# Reading a minibinder interface one swap at a time

The target, a dinitrogenase iron-molybdenum cofactor biosynthesis domain-containing protein: MKLAISSTGKDLNSLVDSRFGRCPYLLVVDTETKDWQAADNVSAQSARGAGVGTAQKVIDLGCSAVVSGNMGPNACRVLQSAGIKIYTGAFGITVAQALKDYNEGRLTELKDVPPGRGCGLGGRWGRGRGRGR

The starting minibinder, 74 residues long: DKAIVLVEGEDVFVVVRVNGRTYILQFDRYAPGAERYILRQVRRLLRRVLGREHRRIRRVLRMVRRLLRRVYHQ

In silico complex, binder last:
């Protein structure tokens, strides 16, 4: 399977980028062969929708799981709708260490959309207040 | 089949998953006639991907329409 890791740089010694939507690189690792490559994330420079754009890149790269530090609610919902497993909380470590933690089951999968405001609150839909629930 | 609608700032995103593939469309949230325009564009996508599976197309469009009403008719 392919695992994407948000990265500050192009190799496994780079730090995991704490911001999924703004990471300059996605490191894609095949967990069976151990082959890996760095993919540029052009969405990191977008004025709007960087998180959704980065999630699209992960989908296009054929990844089944993602590791990052933080992830916004819209990026989470896009990835989950595509059936991609999400692991957050990888702060202050290298990509190599995050990969090791993933393989050893030390990262916790995010199963629910985080308590977000962009999709379910007070705006034009959902309004955060709920409608009858 | 799945559909979600996401709002972020001045953008509305429609995400549809059909035949194991995920499609993301981005729209100007505040454009005049946005709701109708979005539904038209989603229908065009679904016809391109699903061809003559009219029942599936109508079902997915119904899902998107309900979600867009939450965005535009609070």
């Amino acid at each position: 399977m392919k695992l994407a890791i948000s990265s500050t740089g192009k190799d496994l010694n780079s730090l995991v980028d704490s911001r999924f939507g703004r990471c300059p690189y996605l490191l894609v690792v095949d967990t069976e062969t151990k082959d890996w490559q760095a993919a540029d994330n052009v969405s990191a420079q977008s004025a709007r929708g960087a998180g959704v754009g980065t999630a699209q890149k992960v989908i296009d790269l054929g990844c089944s799981a993602v590791v990052s530090g933080n992830m916004g609610p819209n990026a989470c919902r896009v990835l989950q709708s595509a059936g991609i497993k999400i692991y957050t909380g990888a702060f202050g470590i290298t990509v190599a260490q995050a990969l090791k933690d993933y393989n050893e089951g030390r990262l916790t999968e995010l199963k629910d959309v985080p308590p977000g405001r962009g999709c379910g609150l007070g705006g034009r839909w959902g309004r955060g207040r709920g409608r009858g629930r | 089949d799945k559909a979600i609608v996401l709002v972020e700032g001045e953008d509305v995103f429609v995400v549809v998953r059909v035949n194991g593939r995920t499609y993301i469309l981005q729209f100007d949230r505040y454009a005049p006639g946005a709701e109708r325009y979005i539904l038209r564009q989603v229908r065009r996508l679904l016809r391109r991907v699903l061809g003559r599976e009219h029942r599936r197309i109508r079902r997915v469009l119904r899902m998107v329409r309900r979600l867009l009403r939450r965005v535009y008719h609070q």

The site on the target combines helical residues (Val52, Gln56, Ile59, Asn74, Arg77, Val78, Ser81, Ala82) with loop residues (Arg48, Gly49, Gly83). The binder meets it mainly through three strands. The first lies along the target's Asn74 and Arg77, the second and third reach Val52, Gln56, Ile59 and Ala82, and the binder's Glu10 and Asp11 pair with the target's Arg48.

Every structure and outcome here is a computer prediction, with nothing measured in a lab. Each step makes one swap in the incumbent, the best design so far, and is judged against it.

## The first strand and the periphery

Step 1 puts alanine in place of Val71, a residue of the binder's second helix with no lasting target contact. The mutant's predicted binding is preserved. Ala71 makes no steady contact either, though the pose shifts and the binder's Ile24 leaves the target's Val52. The starting design remains the incumbent.

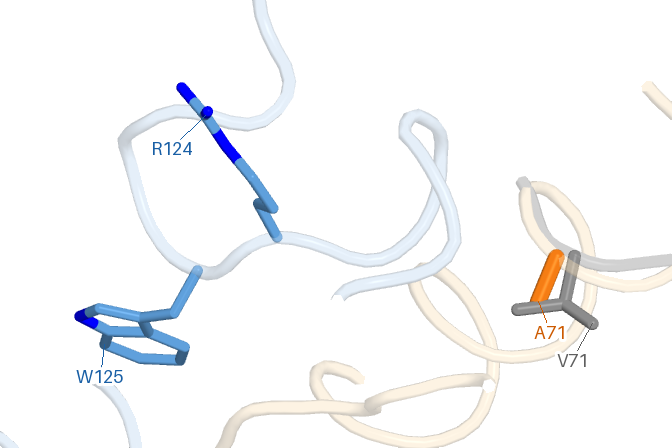
Alanine in place of Val71 near the target's Arg124 and Trp125, with the old side chain gray, the new one orange and target residues blue. Only one of the repeated predictions is pictured each time, with dashes for its possible hydrogen bonds; only those that persist from model to model count as bonds in the text.

In step 2 the binder is changed by isoleucine in place of Leu6, which rests against the target's Asn74 and Arg77. The model predicts no net effect on binding. Ile6 keeps the same partners, while a backbone hydrogen bond from binder Val7 to target Asn74 gives way to one from binder Val5 to target Arg77. That may be an even trade, and the swap is not kept.

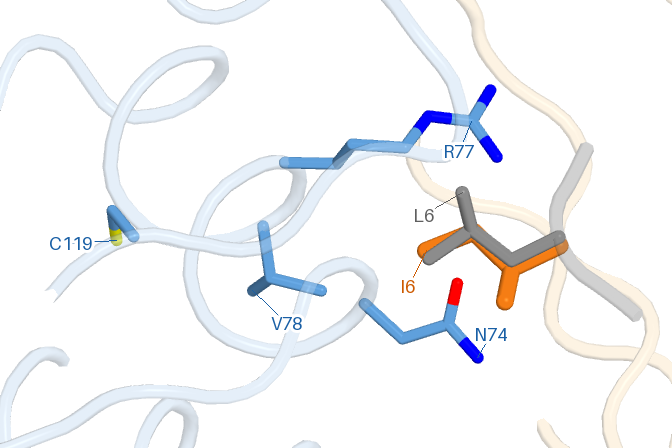
Isoleucine in place of Leu6, with the target's Asn74, Arg77, Val78 and Cys119.

Step 3 tries phenylalanine in place of Glu8, which only grazes the target's Gly49, Val52 and Asn74. There is reason to expect much weaker binding. No reliable pose emerges, so the cause is a guess: a rigid, nonpolar ring may fit poorly where a flexible acid sat. Glu8 stays.

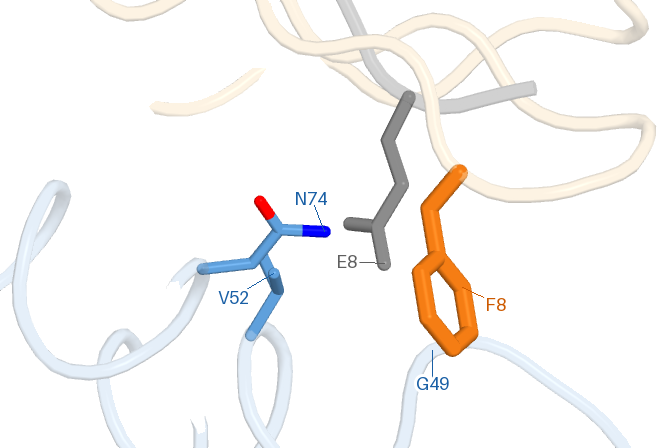
Phenylalanine in place of Glu8, with the target's Gly49, Val52 and Asn74.

Step 4 puts asparagine in place of Tyr30, a binder loop residue with no regular partner on the target. In this variant, the binder's modelled hold is essentially unchanged. Asn30 finds no partner either, suggesting that the ring contributes little. The incumbent stands.

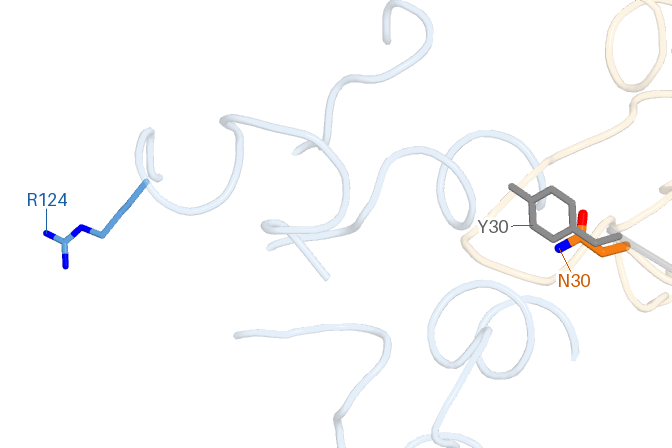
Asparagine in place of Tyr30, with the target's Arg124.

## The second strand and outlying positions

Step 5 brings isoleucine in place of Arg17, which lies against the target's Ala82 and hydrogen-bonds to its backbone. It would seem that this leaves predicted affinity where it was. Ile17 settles against the target's Ser81, the pose moves, and the binder's Thr22 loses touch with Ala82. The new packing may offset the lost bond, but the swap is not adopted.

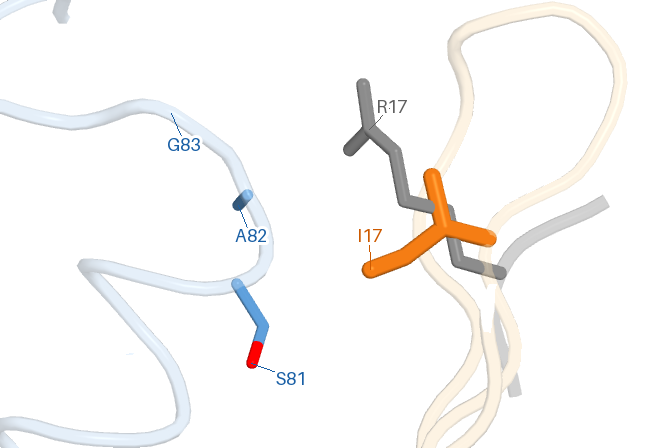
Isoleucine in place of Arg17, with the target's Ser81, Ala82 and Gly83.

Step 6 uses leucine in place of Val71, which has no steady hold on the target. Applied to this binder, it yields a design predicted to be equivalent to the incumbent. As with alanine, no contact forms, the pose shifts and binder Ile24 parts from target Val52. Neither a smaller nor a larger side chain seems to matter here, and valine stays.

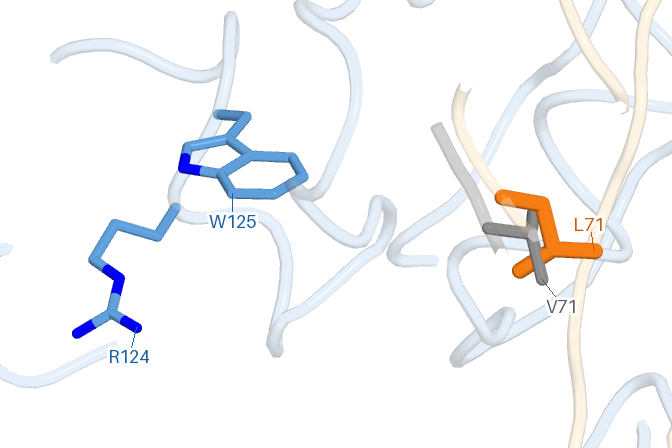
Leucine in place of Val71, with the target's Arg124 and Trp125.

Step 7 puts tryptophan in place of Arg29, another binder loop residue without a consistent target contact. The mutant's predicted binding is diminished, and the swap is dropped. The model cannot place this variant with confidence, and the old contacts offer no explanation for the loss.

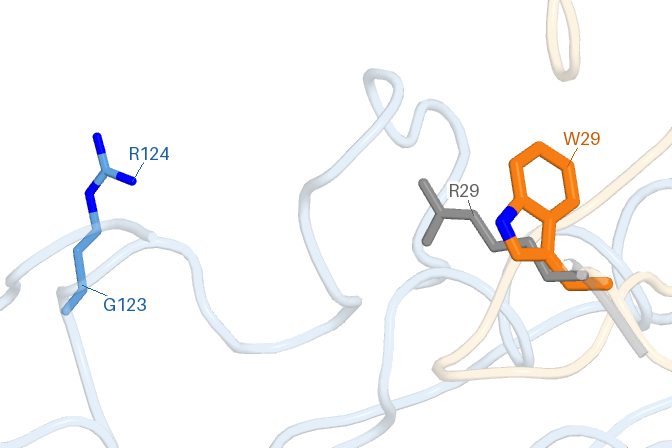
Tryptophan in place of Arg29, with the target's Gly123 and Arg124.

## Across the sheet, positions 26, 8 and 6

In step 8 the binder is changed by arginine in place of Gln26, a third-strand residue with no stable target contact. What follows is a large predicted enhancement of binding, and this becomes the incumbent. The pose shifts, binder Ile24 comes off target Val52, and Arg26 ends up close to the target's Arg48.

Like charges ordinarily repel, so these contacts do not explain the gain. Arginine is long and a versatile hydrogen-bond donor, however, and its reach may help settle the binder against this target loop.

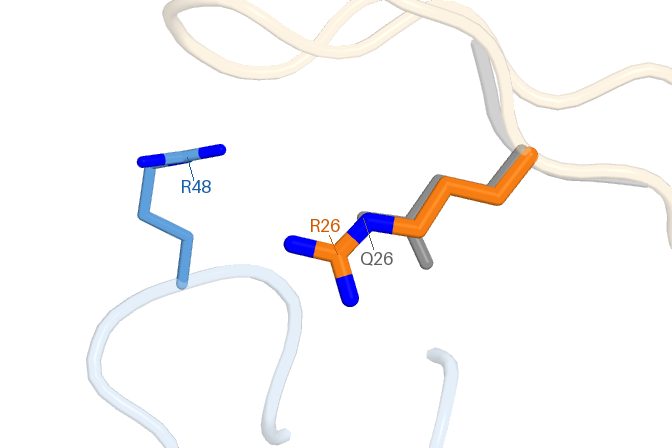
Arginine in place of Gln26, with the target's Arg48.

Step 9 tries asparagine in place of Glu8, still in light contact with the target's Gly49, Val52 and Asn74. Binding is expected to be far weaker. The pose changes, and Asn8 brushes only Gly49 and Asn74. Asparagine is polar but shorter and uncharged, so the failure of both it and phenylalanine suggests a need for glutamate's reach, charge or both. Glu8 is retained.

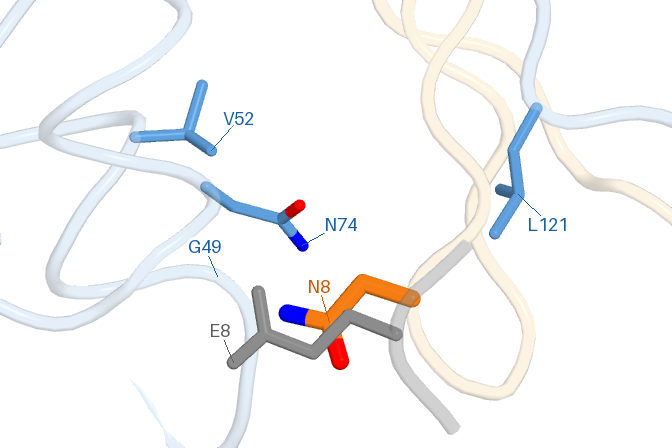
Asparagine in place of Glu8, with the target's Gly49, Val52, Asn74 and Leu121.

Step 10 puts tryptophan in place of Arg26, the neighbor of the target's Arg48. In this variant, the binder's computed hold is much weaker, and no trustworthy pose is found. Size alone is evidently not enough, perhaps because a stiff indole cannot follow the path of a flexible arginine. Arg26 stays.

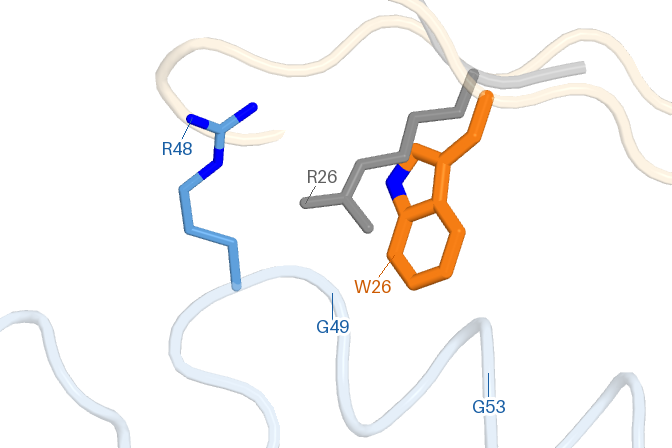
Tryptophan in place of Arg26, with the target's Arg48, Gly49 and Gly53.

Step 11 revisits isoleucine in place of Leu6, which sits against the target's Asn74 and Arg77, now in a binder carrying Arg26. It would seem that this leaves predicted affinity higher, and the swap joins the incumbent. Ile6 has the same partners as leucine, but the binder's Glu8 gains a hydrogen bond to the target's Asn74.

Beta-branched residues suit strands, and isoleucine may help position its neighbors. The same swap was neutral in step 2, so its benefit probably depends on the pose that came with Arg26.

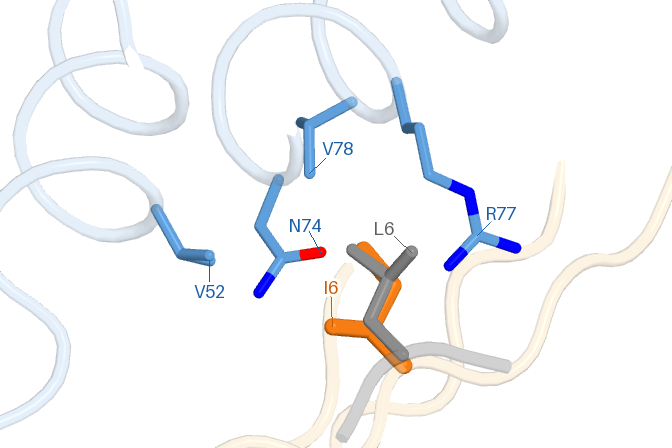
Isoleucine in place of Leu6, with the target's Val52, Asn74, Arg77 and Val78.

Step 12 uses glutamate in place of Arg26, whose positive charge lies near the target's Arg48. The swap is predicted to yield a far looser binder, with no dependable pose, and is discarded. Simple charge matching would have favored it. Glutamate is shorter and cannot donate hydrogen bonds as arginine does, which may matter more here than opposite charge.

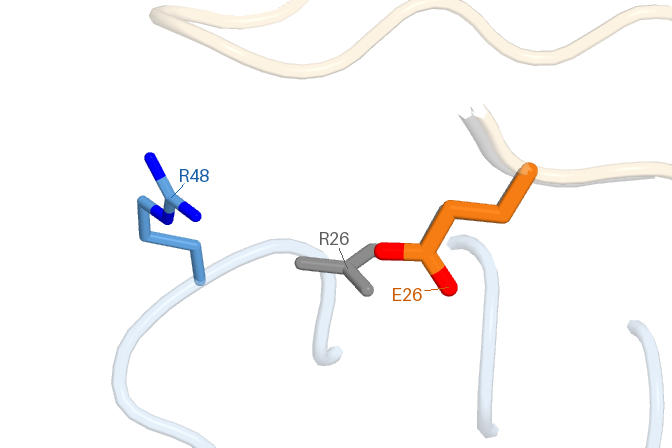
Glutamate in place of Arg26, with the target's Arg48.

## The second helix and the Arg48 patch

Step 13 puts arginine in place of His54, which sits in the binder's second helix without engaging the target. The mutant's predicted binding is preserved. Arg54 is also clear of the interface, so the added charge presumably has nothing to act on. The incumbent is unchanged.

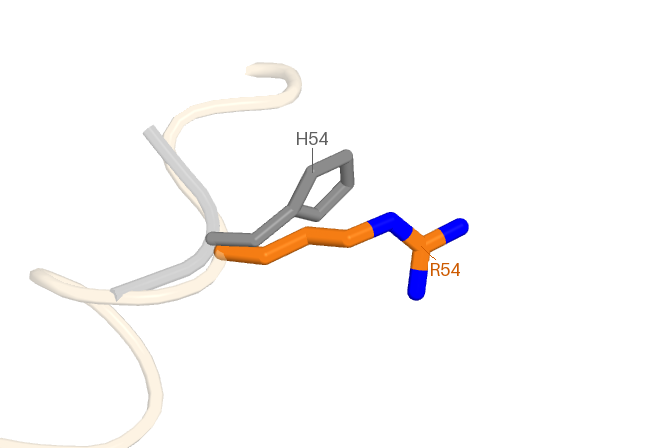
Arginine in place of His54, with no target residue near enough to draw.

In step 14 the binder is changed by glutamine in place of Glu10, a loop residue that lies against the target's Arg48 and forms a salt bridge with it. The predicted result is enhanced binding, and Gln10 is carried forward. It keeps the packing but gives up the salt bridge, so the contacts alone do not account for the gain. Possibly the binder's Asp11 is enough to pair with Arg48, and a neutral amide is cheaper to strip of water than another acid.

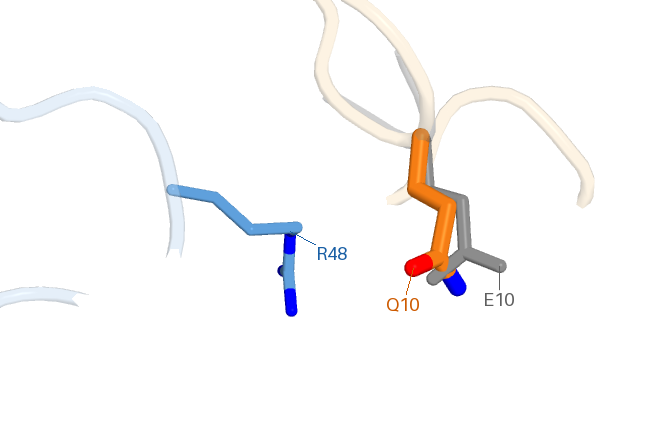
Glutamine in place of Glu10, with the target's Arg48.

Step 15 tries tyrosine in place of Arg26, which in this incumbent hydrogen-bonds to the backbone of the target's Arg48 while lying near its charge. There is reason to expect much weaker binding. The pose shifts, and Tyr26 leans on the target's Val52 instead. The lost backbone bond suggests a common explanation: glutamine, tryptophan, glutamate and tyrosine may all lack the right combination of reach and donor geometry. Arginine is kept.

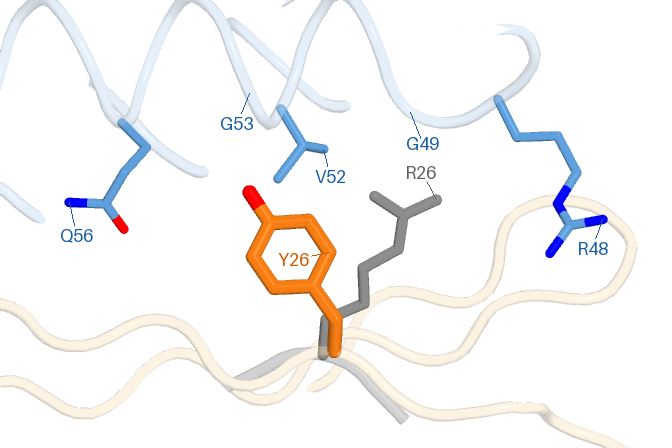
Tyrosine in place of Arg26, with the target's Arg48, Gly49, Val52, Gly53 and Gln56.

## Around the second and first strands

Step 16 puts aspartate in place of Asn19, a binder loop residue with no persistent target contact. In this variant, the binder's modelled hold is about the same. Asp19 also stays away from the target, which probably explains why the charge is tolerated. The swap is not kept.

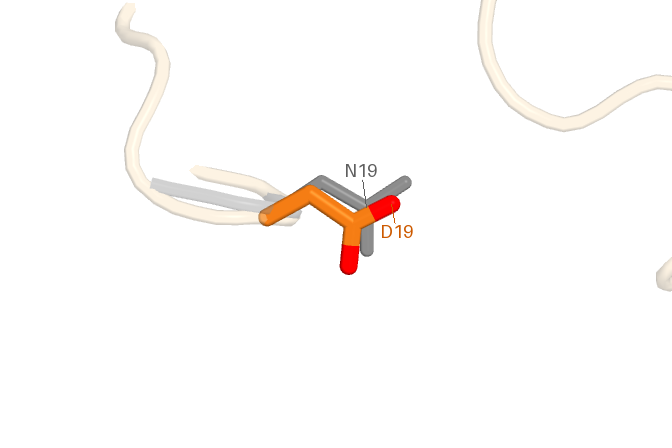
Aspartate in place of Asn19, with no target residue near enough to draw.

Step 17 brings leucine in place of Arg17, which still contacts the target's Ala82 and hydrogen-bonds to its backbone. It would seem that this leaves predicted affinity far lower, so Arg17 remains. Leu17 moves to the target's Ser81, and a new hydrogen bond from binder Gln10 to target Arg48 does not rescue it.

Isoleucine gave up the same backbone bond without penalty in step 5, but in a different incumbent. Either the bond matters more in the present pose or leucine's shape compensates less well, and these variants cannot separate the two.

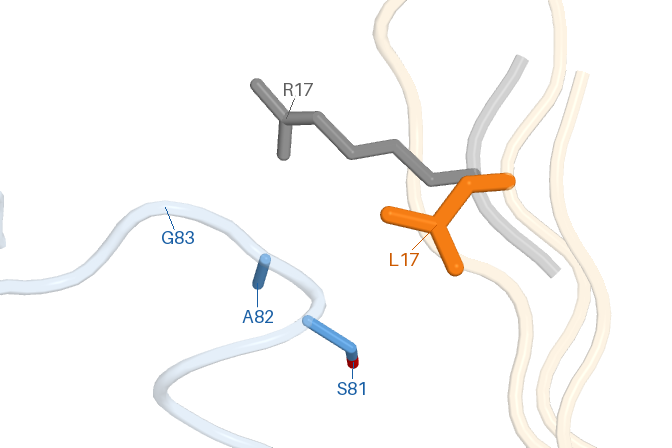
Leucine in place of Arg17, with the target's Ser81, Ala82 and Gly83.

Step 18 uses threonine in place of Glu8, which now hydrogen-bonds to the target's Asn74 and to the backbone of Gly49. The swap is predicted to yield a much looser binder and is rejected. The pose shifts, and Thr8 merely skims Asn74. Like asparagine, it is probably too short to bridge the two partners, while phenylalanine lacks the polar groups to do so.

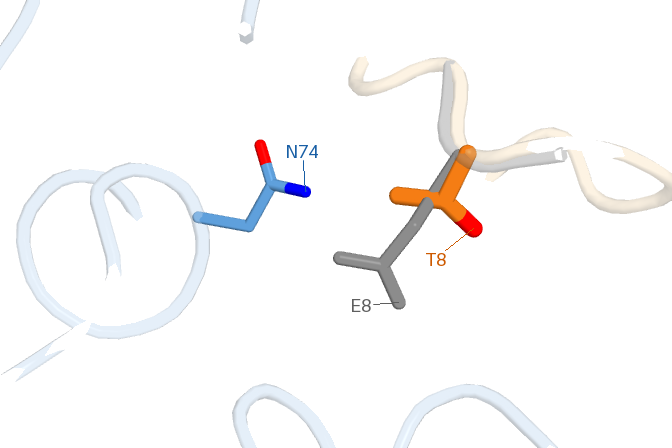
Threonine in place of Glu8, with the target's Asn74 and the old binder laid onto the new pose.

## The whole interface

The best design comes from step 14 and carries isoleucine in place of Leu6, glutamine in place of Glu10 and arginine in place of Gln26. It is predicted to bind far better than the start, with a confidently modelled interface.

Its sequence: DKAIVIVEGQDVFVVVRVNGRTYILRFDRYAPGAERYILRQVRRLLRRVLGREHRRIRRVLRMVRRLLRRVYHQ

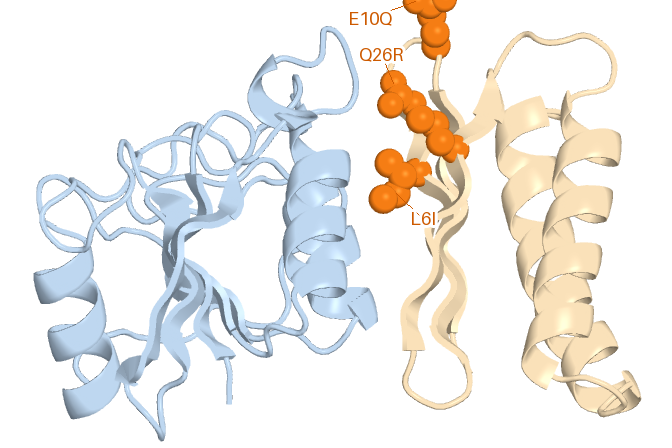
The final complex, with the target pale blue, the binder pale orange and side chains that differ from the start as orange spheres.

The predictions favor a first strand laid along the target's Asn74 and Arg77, with binder Ile4 and Ile6 packing there and the Val5 backbone bonding to Arg77. Binder position 8 calls for a long hydrogen-bond acceptor, glutamate, linking the target's Gly49 and Asn74. Aromatic or shorter polar replacements are best avoided.

At the target's Arg48, the model prefers arginine at binder position 26, reaching the backbone, and neutral glutamine at position 10, while Asp11 supplies the salt bridge. It disfavors an acid or an aromatic ring at 26, so charge matching alone is a poor guide here.

Across the sheet, binder Phe13 covers target Val52, Ile24 meets Gln56, and Thr22 meets Ala82, though none of these was varied. Arginine is the safer choice at binder position 17, where it bonds to the Ala82 backbone and leucine fares badly. Binder positions 19, 30, 54 and 71 appear indifferent to the swaps tried, but tryptophan at 29 carries a predicted cost even though the original arginine makes no steady contact.